# Minibinder variants against the Piwi-like protein 1 PAZ domain

The target is the PAZ domain of human Piwi-like protein 1.

Target sequence: TVLDFMFNFYHQTEEHKFQEQVSKELIGLVVLTKYNNKTYRVDDIDWDQNPKSTFKKADGSEVSFLEYYRKQYNQEITDLKQPVLVSQPKRRRGPGGTLPGPAMLIPELCYLTG

Starting binder sequence: GGAFYGFTVEEMEEYIREYGDDALLDLLKRVVRGELTRRETERLLDEFARRNDYDFNVVVHQFGMMAFFYREELEARRQ

Predicted structure:
């Protein structure tokens, strides 16, 4: 998995060096989602989010990536400290507001391609 | 994108009409009602992506998020 790939750099002594090296190695690569076999280019890594990060519902209650992936794709996420991968939609001619925003992916649920 | 965070059903539908189209909104409703297979859903999403020159795989991801939150808000409404 992409998570396993990231662990190859875990021996870095400084957290910012770890994050910089992982970003350098992953940004620009294409990953494959294990649950529906779709490919995404990694454009950024959001180190401030993890699988426990939440989205608000209309009533103010919250849903995490854990609940989303469990309910939507029947996937269990086990590493709660991994960051979120960001894949941006390709550039379009239309106005700024676009229906597809970025894809937000969980490294544990992705394979590297190539 | 994260367009559905905190949206009511009506706000989600307005968003899809403005930034998508009526066919995408119909697709969302049919999917939430359990009327389509994954293959049928992806075929229609591919048609949507192609007519708007969007990245198909990103559309699939975002549609999954939309369908999840739309379903959640419809269920909350039935209370």

All structures and binding outcomes here come from computation, not measurement.

## Binder helices against the target's strands and loop

What happens when the binder takes F7→H, T8→V, Y19→M and V58→R together? By the model, it is far less likely to bind. In the start, Y19 rests on target L99 and V58 on target Y40 and P89, but the variant cannot be placed reliably. A charged arginine may suit that largely nonpolar site poorly, though no single replacement can be blamed.

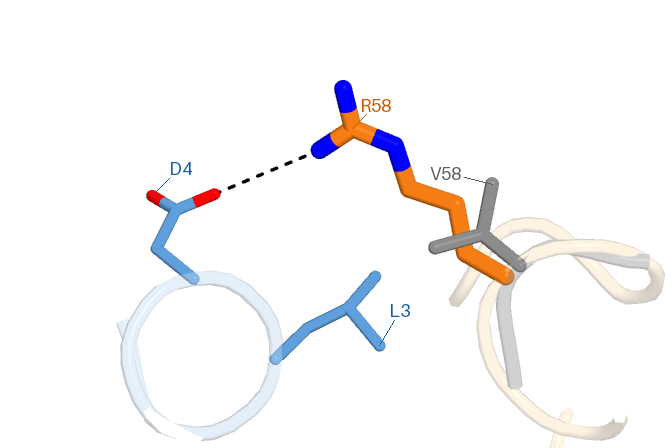
V58→R, with the old binder overlaid on the new pose, the old side chain gray, the new one orange, and target L3 and D4 blue. Here and below, any dashes link polar atoms that lie close in one sampled model; the discussion ignores those that don't recur across predictions.

How do G2→P, Y54→A, H61→Q and Q62→N compare with the start? They give about as good a predicted binder, and the start remains the running best. Q61 keeps histidine's hydrogen bond to the target M104 backbone, and N62 still bonds to the backbone of target G101, though not P102. A54 gives up target P100, while P2 meets target F55. Gains and losses may cancel.

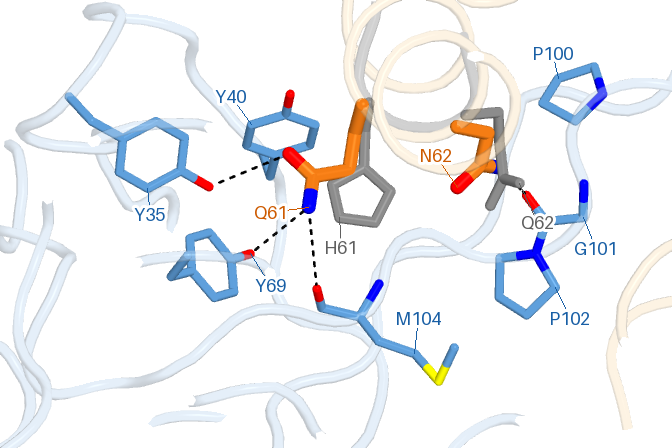
H61→Q and Q62→N among target residues including Y40, G101 and M104.

What does V58→L do to the start? It makes a poorer predicted binder and is dropped. The longer side chain keeps target P89 but leaves Y40 for the target stretch from P100 to A103, and binder E73 stops resting against target A58. Leucine may sit less comfortably in this setting.

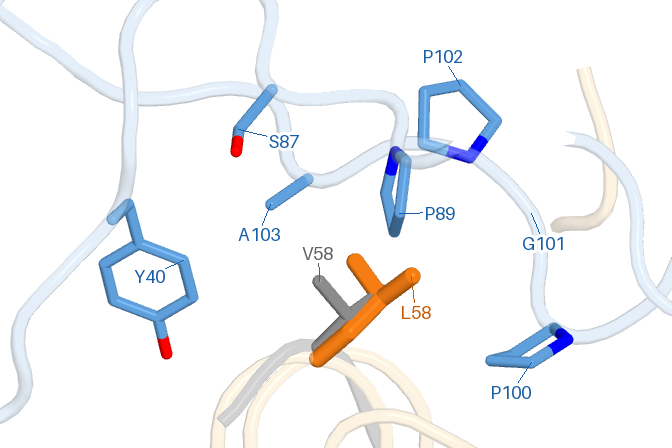
V58→L with target Y40, S87, P89 and P100 to A103.

Does Y15→H, in the first helix, matter? The modelled likelihood of binding hardly moves, so the start stays. The smaller ring only grazes target L99, where tyrosine lay against it, but binder Y19 picks up target G94 and P95, perhaps compensating.

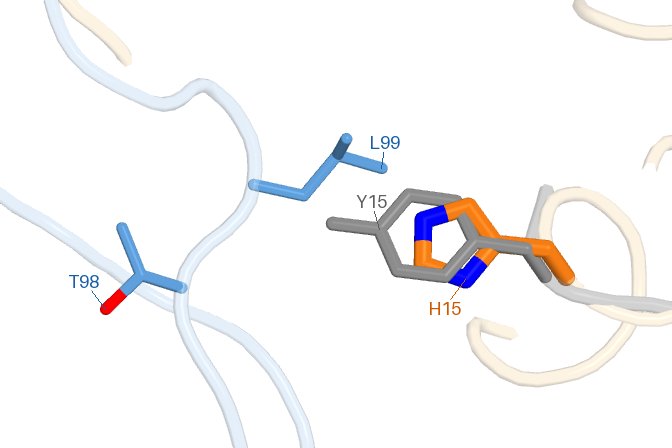
Y15→H beside target T98 and L99.

What follows from N57→G in the fourth helix? This variant is a far poorer predicted binder and is set aside. N57 nestles against target K38 and Y40, hydrogen-bonds to the side chain and backbone of target T39, and bonds to Y40 through its own backbone. With glycine, no dependable pose emerges. Losing the amide probably dismantles this network, and glycine may also loosen the helix.

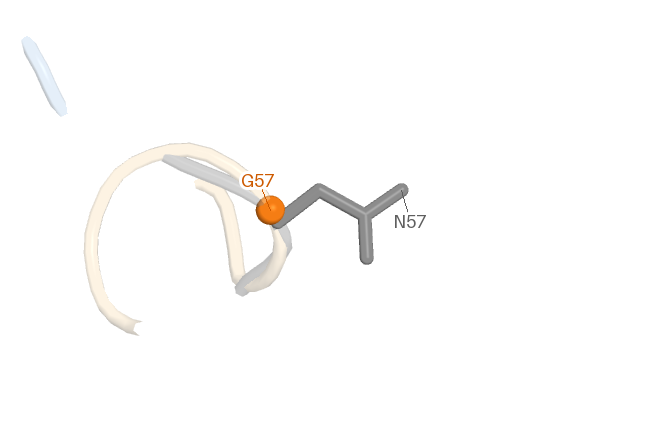
N57→G, with the old binder overlaid on the new pose and no target residue near enough to draw.

## The binder's N-terminal loop and the middle of its fourth helix

Is the chain's tip sensitive to G1→N? By the model, the variant is about as likely to bind as the start, which remains the running best. Glycine only brushes target P100 to P102, whereas asparagine touches target M104. Binder D55 gains a salt bridge to target R92, but binder V58 loses target Y40.

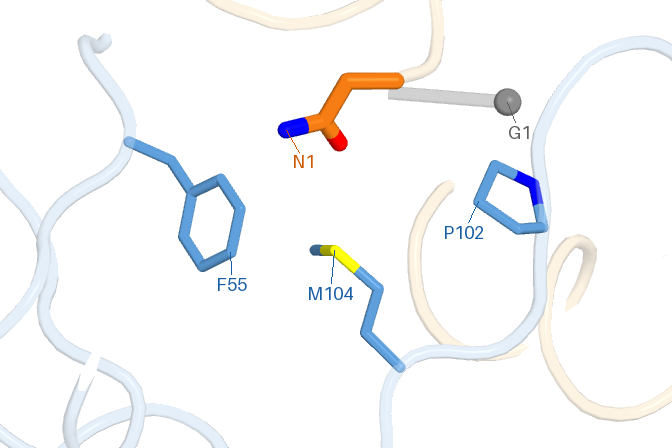
G1→N near target F55, P102 and M104, with the old binder overlaid on the new pose.

How does the binder fare with G6→F, Y54→S, H61→D and Q62→F? It becomes much less likely to bind, by the model, and none is kept. The pose shifts, with F6 meeting target F55 and S54 trading target P100 for R92. D61 loses the hydrogen bond to the target M104 backbone, and F62 loses those to target G101 and P102. Aspartate is short and ordinarily cannot donate a hydrogen bond, which may contribute, but the effects are not separated.

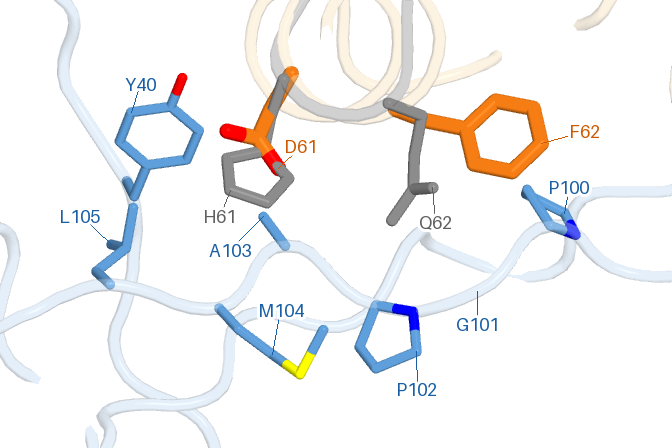
H61→D and Q62→F with target Y40 and P100 to L105.

What about F4→P, F7→M, E18→K and Q62→E? Together they yield a better predicted binder, which becomes the running best. Binder positions 4 and 18 have no lasting target contact before or after, and position 7 still just skims target A58. E62 keeps target P100 and the G101 backbone bond, adds L99, and loses the P102 bond. These contacts do not clearly explain the gain.

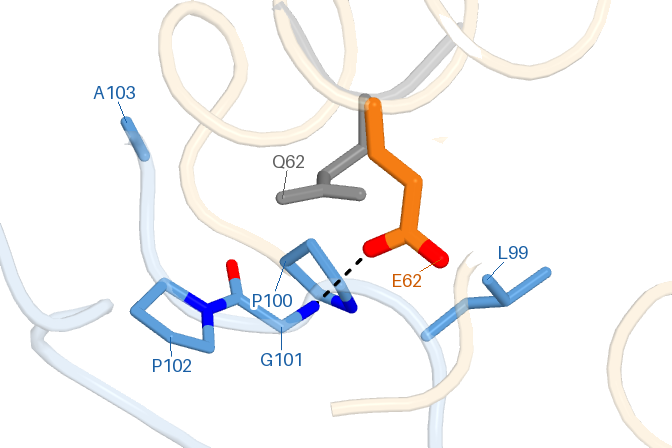
Q62→E alongside target L99 to A103.

## The target's helix around Q72 and Y73

What is the effect of G64→D? Binding becomes more likely, by the model, and this variant takes over as the running best. Glycine offered a backbone hydrogen bond to target Q72. Aspartate instead lies against target Y73 and hydrogen-bonds to it. A carboxylate is a good partner for a tyrosine hydroxyl, which plausibly explains the benefit.

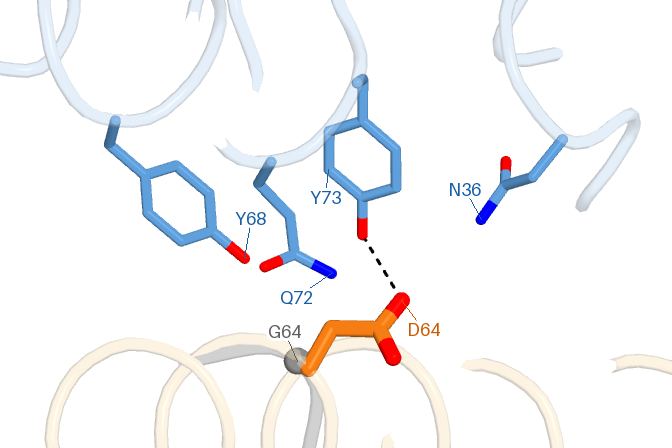
G64→D with target N36, Y68, Q72 and Y73.

## Around target P89 and P100, and the edge at A58

Does Y54→I change the picture? It leaves a comparable predicted binder and is not carried forward. Isoleucine keeps target P100 but exchanges tyrosine's packing and hydrogen bond at target L99 for contact with target R93. Binder Y19 gains a backbone bond to L99, possibly making up the difference.

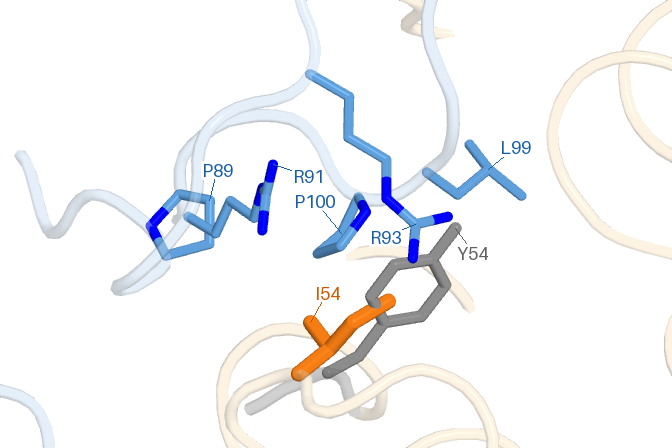
Y54→I amid target P89, R91, R93, L99 and P100.

How does V58→L behave in the current running best? Here it gives a slightly better predicted binder and is kept. Leucine retains valine's contacts with target Y40, P89 and P100 and extends to S87 and A103, apparently filling the site more fully. In the starting design the same replacement left Y40 and fared worse, so its value seems to depend on the surrounding residues.

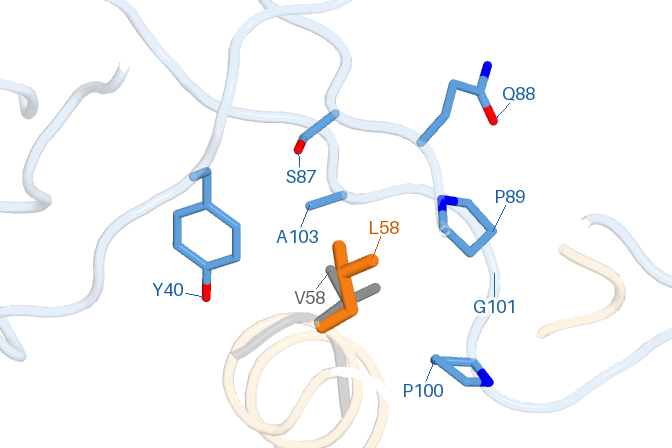
V58→L among target residues including Y40, S87, P89, P100 and A103.

And M7→I, in the N-terminal loop? The model finds it about equally likely to bind, so M7 stays. Either side chain makes only glancing contact with target A58, suggesting that this position contributes little directly.

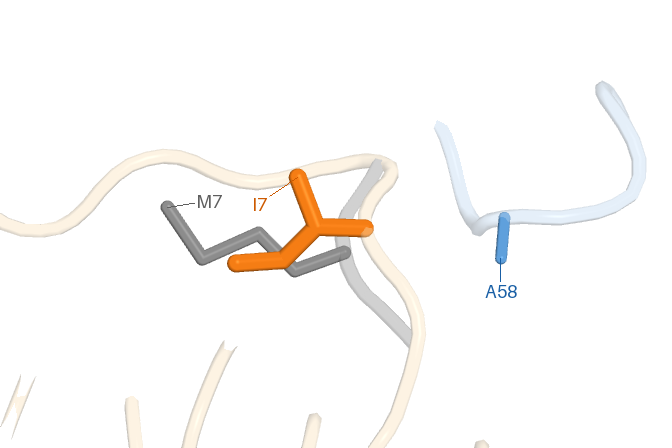
M7→I next to target A58.

## Along the target from L99 to M104

What comes of combining F48→Y, Y54→A, L58→V and E62→N? The result is a slightly poorer predicted binder, and the running best stands. V58 lets go of target S87, P100 and A103, while A54 exchanges target L99 and P100 for T98. N62 keeps the bond to target G101 but loses P100. Y48 gains a bond to the target G97 backbone, which may not offset the thinner packing.

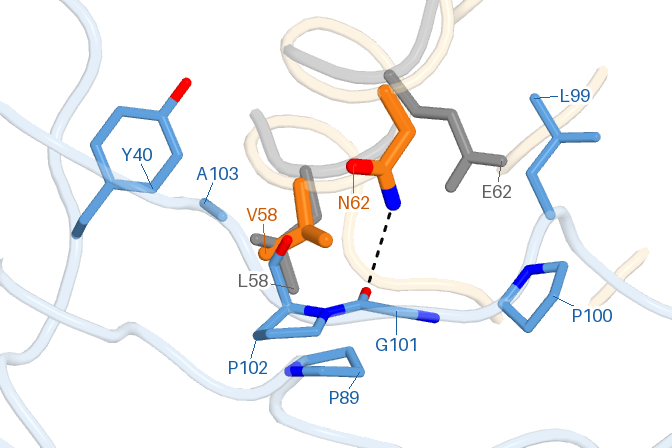
L58→V and E62→N with target Y40, P89 and L99 to A103.

What does H61→Q do alone? By the model, the chance of binding is essentially unchanged, and H61 is retained. Glutamine still sits against target Y40 and A103, but hydrogen-bonds to target Y40 and Y69 in place of the M104 backbone. One polar arrangement seems to substitute for the other.

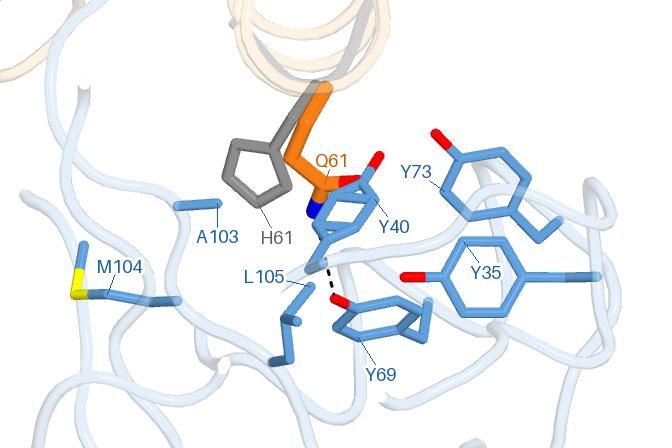
H61→Q among target residues including Y40, Y69, A103 and M104.

Where does E62→F leave the design? It is a similar predicted binder, so E62 stays. Phenylalanine touches target L99 but loses P100 and the G101 hydrogen bond, while binder Y15, Y19 and N52 form new bonds along the same target loop. The G101 bond therefore looks dispensable here, and F62 alone may not explain the steep fall of the earlier variant containing it.

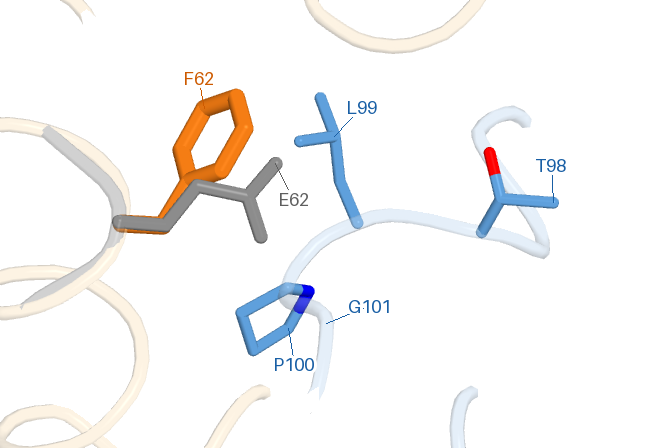
E62→F beside target T98 to G101.

## The interface as a whole

The overall best carries F4→P, F7→M, E18→K, V58→L, Q62→E and G64→D. It is a far better predicted binder than the start, with a confidently modelled interface.

Its sequence: GGAPYGMTVEEMEEYIRKYGDDALLDLLKRVVRGELTRRETERLLDEFARRNDYDFNLVVHEFDMMAFFYREELEARRQ

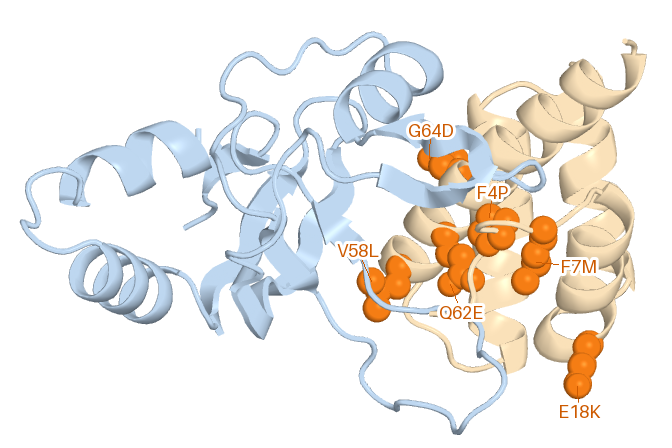
The whole final complex, with the target pale blue, the binder pale orange, and side chains that differ from the start as orange spheres.

The predictions favor an interface carried by the binder's fourth helix. They call for asparagine at 57 to bond with target T39, and aspartate at 64 to meet target Y73. Binder position 58 suits an aliphatic side chain, with leucine slightly ahead of valine only in the improved background. Position 61 accepts histidine or glutamine, both able to pack and donate hydrogen bonds. Position 62 tolerates glutamate or phenylalanine, and 54 tyrosine or isoleucine.

Farther along, binder M65, F68 and F69 cover the nonpolar surface of target F55, V63 and Y68. Binder E42 pairs with target K38, and binder E72 with target K57 and K71. These contacts appear in both the starting and best designs, but no variant tests them.

The predictions argue most clearly against glycine at binder position 57. Arginine at 58 and aspartate at 61 also warrant caution, although each appears only alongside other replacements.